A nanobody against a bacterial HPt domain-containing protein

A histidine stands out on the target's surface, in a largely helical site otherwise rich in acidic side chains. The target is a bacterial HPt domain-containing protein, possibly just one domain of it, and the binder is a nanobody. All structures and outcomes here are computed predictions, not assay measurements.

Target sequence: MGQIWTIDDLADRGFVVEDGLEMCAGDEELYLEVLEEALAEGEEKIPLLRRLYEQKDYEGYLVEVHGLKNAMRSIGANHLSEAAKIQEFAVKEQTYEKIDENVEALLLEYQDVVDTLKELFRS

Starting nanobody: QVQLVESGGGLVQPGGSLRLSCVASGFTFPALYDNWFRQAPGKEREFVAGVSGNYGRTYYADSVKGRFTVSRDDAKNTVYLQMNSLKPEDTGVYYCKREDSTTGDSLWGQGTQVTVSS

Numbering runs sequentially along each chain, with no antibody scheme. In the starting model, the nanobody's CDR1 and CDR2 loops gather around target His79, while CDR3 meets target Lys98, Glu101 and Asn102. Every mutation is in the nanobody, and each candidate is compared with the incumbent, the best design so far.

What does Tyr59Ile do in CDR2? Result: it is expected to hurt badly. Tyr59 rests against target Leu108, but with isoleucine the nanobody has no dependable modelled position. Both residues can make hydrophobic contacts, so the ring's reach or flat face may be what matters.

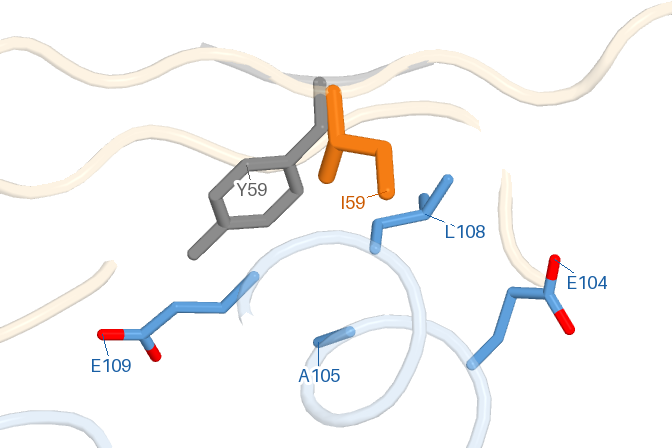
Tyr59Ile, overlaid on the incumbent's pose near target Glu104, Ala105, Leu108 and Glu109, with the old side chain gray, the new one orange and target residues blue. These views use one predicted model apiece and draw its polar contacts as dashes; some don't hold up in repeat predictions, and the text doesn't count them.

How does Ser106Arg fare in CDR3? Result: computed binding goes down sharply. Serine hydrogen-bonds to target Glu101, whereas the arginine candidate cannot be placed with confidence. A positive charge might seem to suit a glutamate neighbor, but this long side chain may not fit.

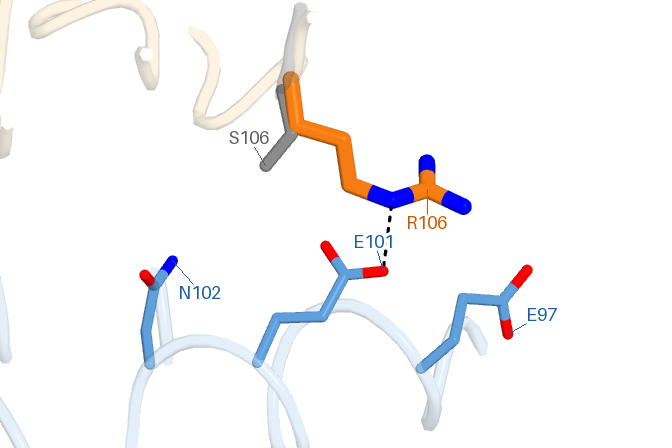
Ser106Arg beside target Glu97, Glu101 and Asn102.

What follows from Asp100Glu, which lengthens a CDR3 acid by one carbon? Result: the modelled interface deteriorates. Either residue only grazes target Ile86. Farther away, nanobody Tyr55 loses its contact with target His79 and its hydrogen bond to Glu109. The binder may shift slightly, but the local contacts do not show why.

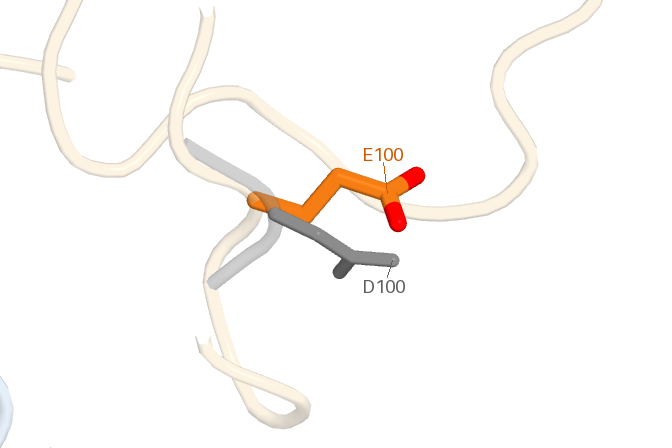
Asp100Glu, with no target residue near enough to draw.

What happens with Leu32Phe in CDR1? Result: the mutation is predicted to be very harmful. Leu32 lies against target His79 and Ala83, and its backbone hydrogen-bonds to the histidine. Phenylalanine leaves the binding arrangement uncertain, perhaps because a rigid ring cannot follow the surface as leucine does.

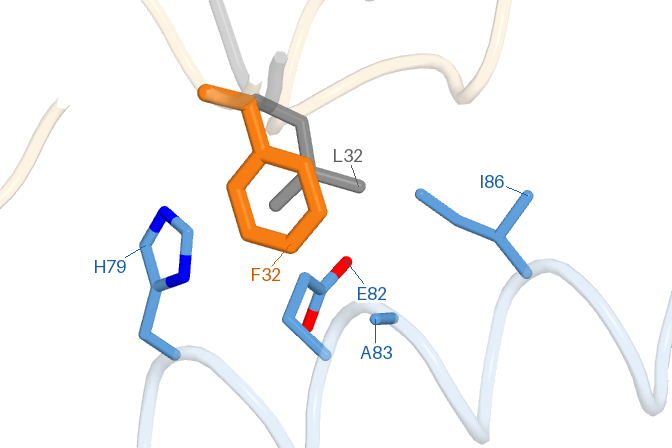
Leu32Phe among target His79, Glu82, Ala83 and Ile86.

And Tyr33Leu, next along CDR1? Result: a steep fall in computed binding. Tyr33 spans target His79, Ala83, Ala105 and Glu109, and hydrogen-bonds to that glutamate. No reliable complex emerges with leucine, which lacks both the broad ring and the hydroxyl that seem to suit this mixed patch.

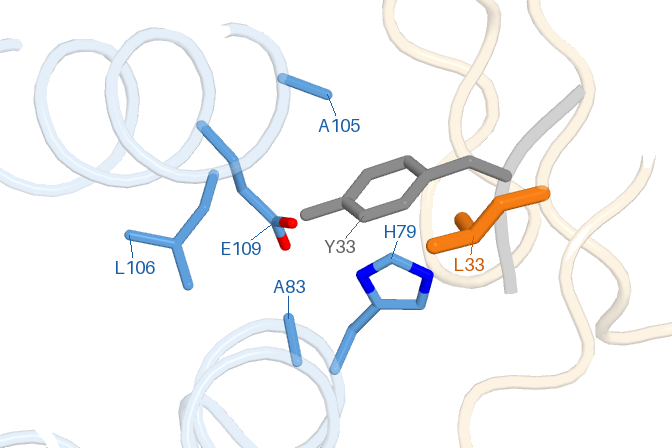
Tyr33Leu, overlaid on the incumbent's pose near target His79, Ala83, Ala105, Leu106 and Glu109.

What does Ser101Arg bring to CDR3? Result: it is expected to help. Serine only brushes target Glu82 and Ile86, while arginine forms a salt bridge with Glu82. Its length and positive charge probably put an underused acid to work. This candidate becomes the incumbent.

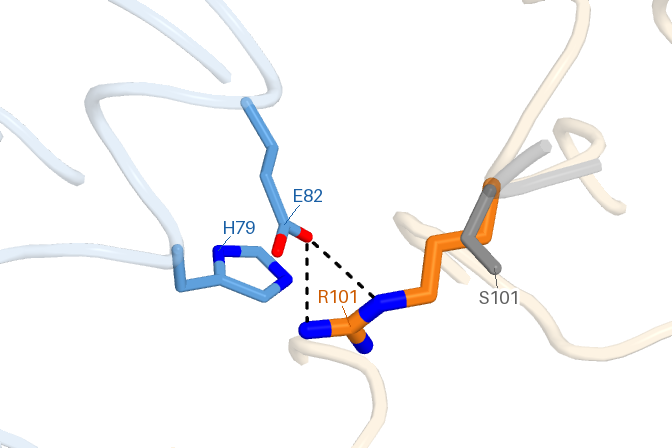
Ser101Arg near target His79 and Glu82.

With Arg101 in place, how does Leu32Val fare in CDR1? Result: the modelled interface deteriorates severely. Leucine's fit against target His79 and Ala83 gives way to a complex too uncertain to interpret. Since smaller valine and larger phenylalanine both do poorly, the position seems to need leucine's shape as well as its hydrophobicity.

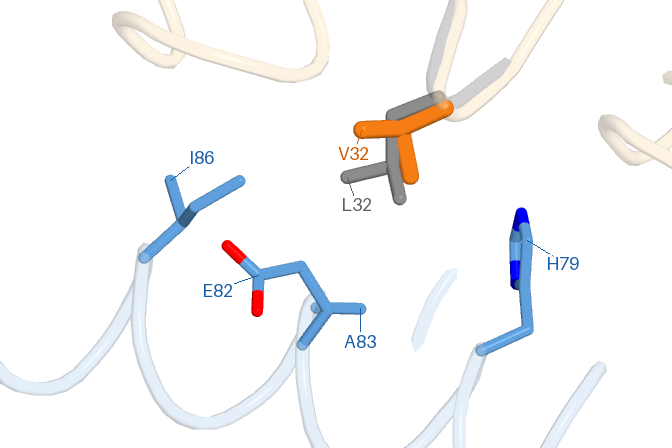
Leu32Val among target His79, Glu82, Ala83 and Ile86.

What is the effect of Ser106Tyr in CDR3? Result: it is predicted to be strongly harmful. Tyrosine touches target Glu97 and Glu101 and hydrogen-bonds to Glu97, but serine's bond to Glu101 is gone. Elsewhere, nanobody Arg57 no longer sits close to the like charge of target Arg13. These changes hardly account for so large a drop, though the arginine and tyrosine outcomes together suggest that position 106 should stay small.

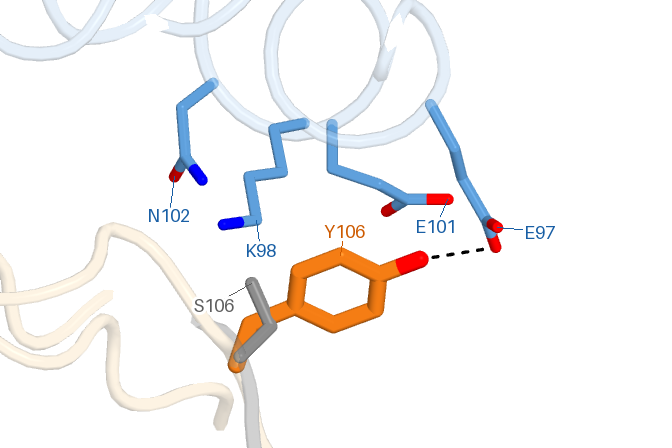
Ser106Tyr beside target Glu97, Lys98, Glu101 and Asn102.

What comes of Gly53Ser in CDR2? Result: computed binding goes up. In the incumbent, glycine hydrogen-bonds to target His79 through its backbone, and serine makes that link with its side chain instead. A small hydroxyl suits a histidine, which can donate or accept hydrogen bonds, and serine may also steady the loop. The incumbent now carries Ser53 and Arg101.

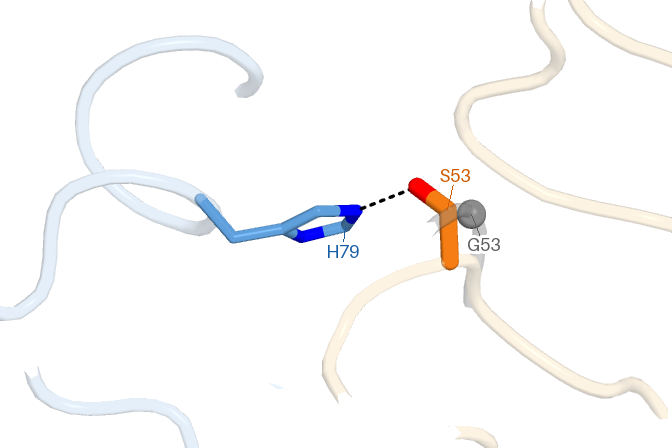
Gly53Ser next to target His79.

What if Asp100Gly removes that CDR3 side chain altogether? Result: this is expected to hurt greatly. Aspartate scarcely meets target Ile86, yet the glycine candidate has no trustworthy placement. Target contacts cannot explain this. With glutamate also disfavored, aspartate may be supporting the shape of CDR3.

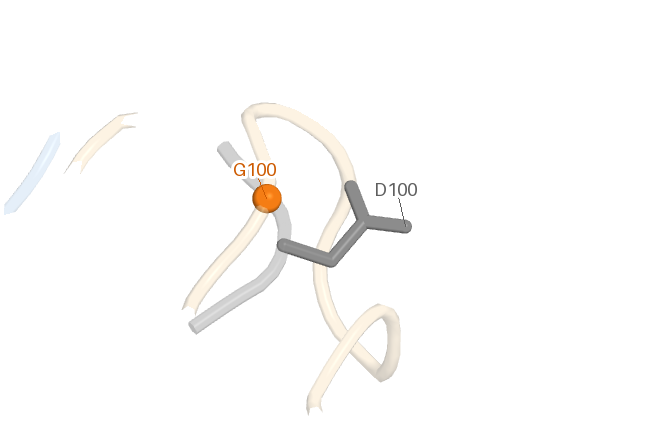
Asp100Gly, overlaid on the incumbent's pose, with no target residue within drawing range.

How does Asn54Asp play out in CDR2? Result: predicted binding goes down. Asparagine touches target His79 and hydrogen-bonds to the backbone of Arg13. Aspartate keeps the histidine contact, loses the bond and puts a negative charge near target Glu109, where repulsion is likely. Its neighbors rearrange too. Nanobody Arg57 trades packing on Arg13 for a bond to its backbone and gains a salt bridge with Glu109, while nanobody Tyr55 meets Arg13 and Tyr59 leaves target Asp112.

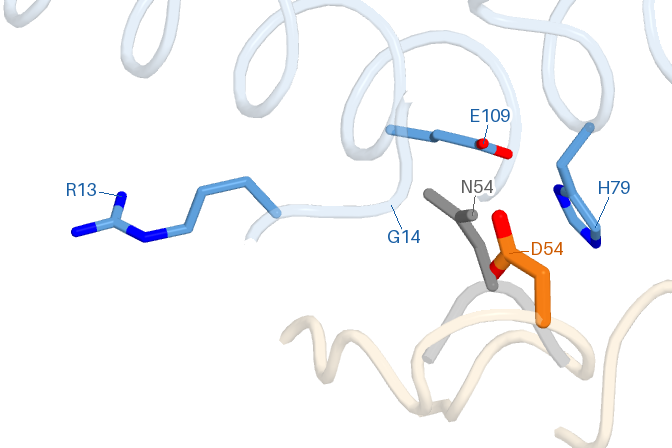
Asn54Asp among target Arg13, Gly14, His79 and Glu109.

What does Leu32Val do now that Ser53 is present? Result: once more, it is predicted to be very harmful. Leucine still contacts target His79 and Ala83 in the incumbent, and valine again yields no credible arrangement. The shorter side chain, branched close to the backbone, presumably cannot fill the same space.

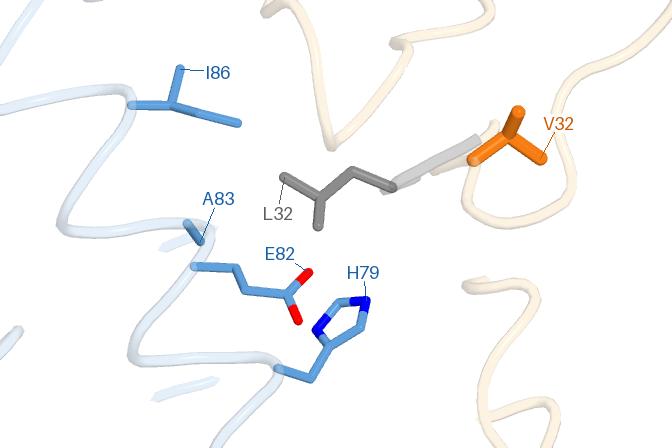
Leu32Val, overlaid on the incumbent's pose near target His79, Glu82, Ala83 and Ile86.

What about Glu99Gln, an acid-to-amide mutation in CDR3? Result: the modelled interface improves. Glutamine stays against target Asn102 but lacks glutamate's hydrogen bond to it, and nanobody Asn54 gains contact with target Gly14. Shedding a negative charge opposite an acidic surface plausibly outweighs the lost bond. Gln99 joins Ser53 and Arg101 in the incumbent.

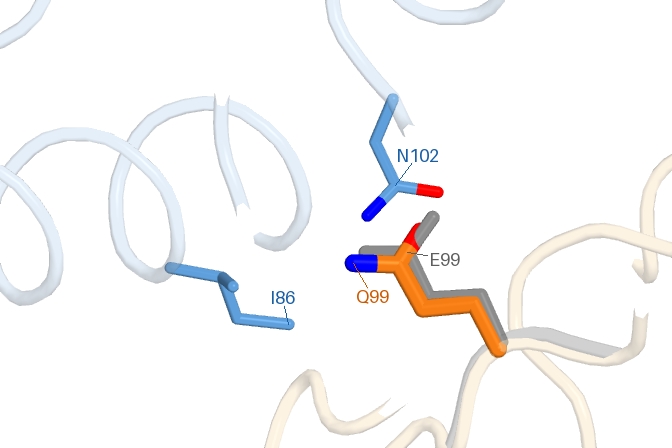
Glu99Gln near target Ile86 and Asn102.

How does Tyr33Gly fare in CDR1? Result: it is expected to hurt. Tyrosine's broad contact and hydrogen bond dwindle to a faint touch on target Glu109. Nanobody Leu32 loses its backbone bond to target His79, Asn54 leaves His79, and Tyr55 leaves Gly14. In exchange, nanobody Ser52 touches and hydrogen-bonds to target Asp112, and the Ser53 backbone bonds to His79. That resettling may soften the loss, but neither glycine nor leucine matches tyrosine.

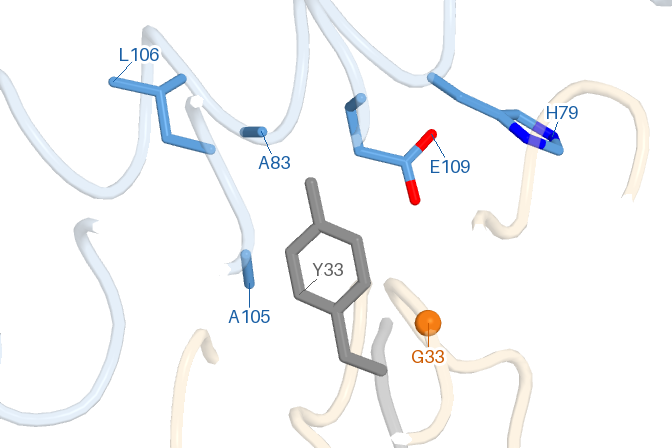
Tyr33Gly among target His79, Ala83, Ala105, Leu106 and Glu109.

What does Arg57Trp do in CDR2? Result: it is predicted to be harmless, with no clear gain. Arginine forms a salt bridge with target Asp112 but presses against the like-charged Arg13. Tryptophan instead lies across target Leu108, Glu109 and Asp112, hydrogen-bonding to the aspartate. Nanobody Asn54 leaves target Gly14 and bonds to His79 and Glu109, Tyr55 reaches Arg13, and Tyr59 loses Glu109 and Asp112. Gains and losses appear to cancel, and the incumbent keeps Arg57.

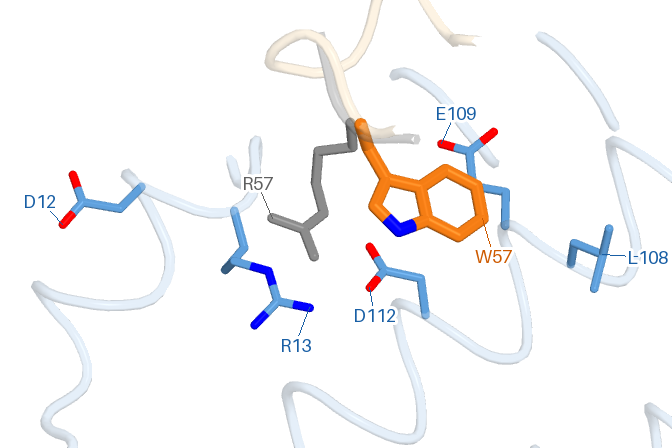
Arg57Trp among target Asp12, Arg13, Leu108, Glu109 and Asp112.

The best design overall carries Gly53Ser, Glu99Gln and Ser101Arg. Its predicted binding is far better than that of the starting nanobody, and its interface is modelled with confidence.

Final nanobody: QVQLVESGGGLVQPGGSLRLSCVASGFTFPALYDNWFRQAPGKEREFVAGVSSNYGRTYYADSVKGRFTVSRDDAKNTVYLQMNSLKPEDTGVYYCKRQDRTTGDSLWGQGTQVTVSS

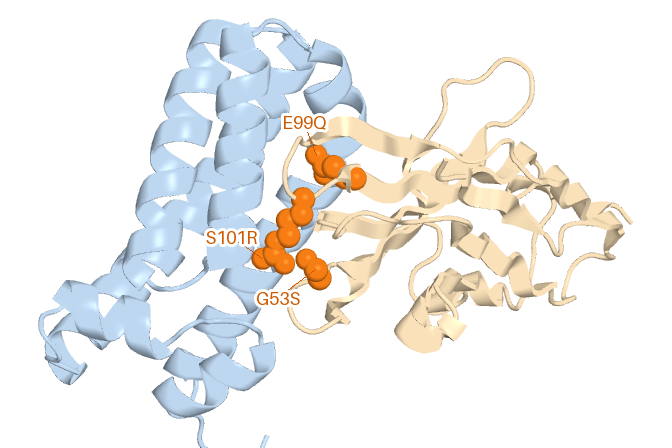
The whole final complex, with the target pale blue, the nanobody pale orange and the side chains that differ from the start as orange spheres.

For this target, the predictions favor a close fit around His79 and Ala83, with leucine at nanobody position 32, tyrosine at 33 reaching target Glu109, and a small hydrogen-bonding serine at 53. They favor tyrosine at nanobody position 59 against target Leu108, and accept either arginine or tryptophan at 57 facing Asp112. Nanobody Phe47, Lys97, Asp105 and Trp108 also contact the target, though none is varied here.

On this acidic surface, the predictions favor arginine at nanobody position 101, paired with target Glu82, and neutral amides at 54 and 99. They argue against acids at those amide positions, large side chains in place of nanobody Ser106 beside target Glu101, and resizing Leu32 or giving up the rings of Tyr33 and Tyr59. They also favor keeping nanobody Asp100, although it hardly meets the target.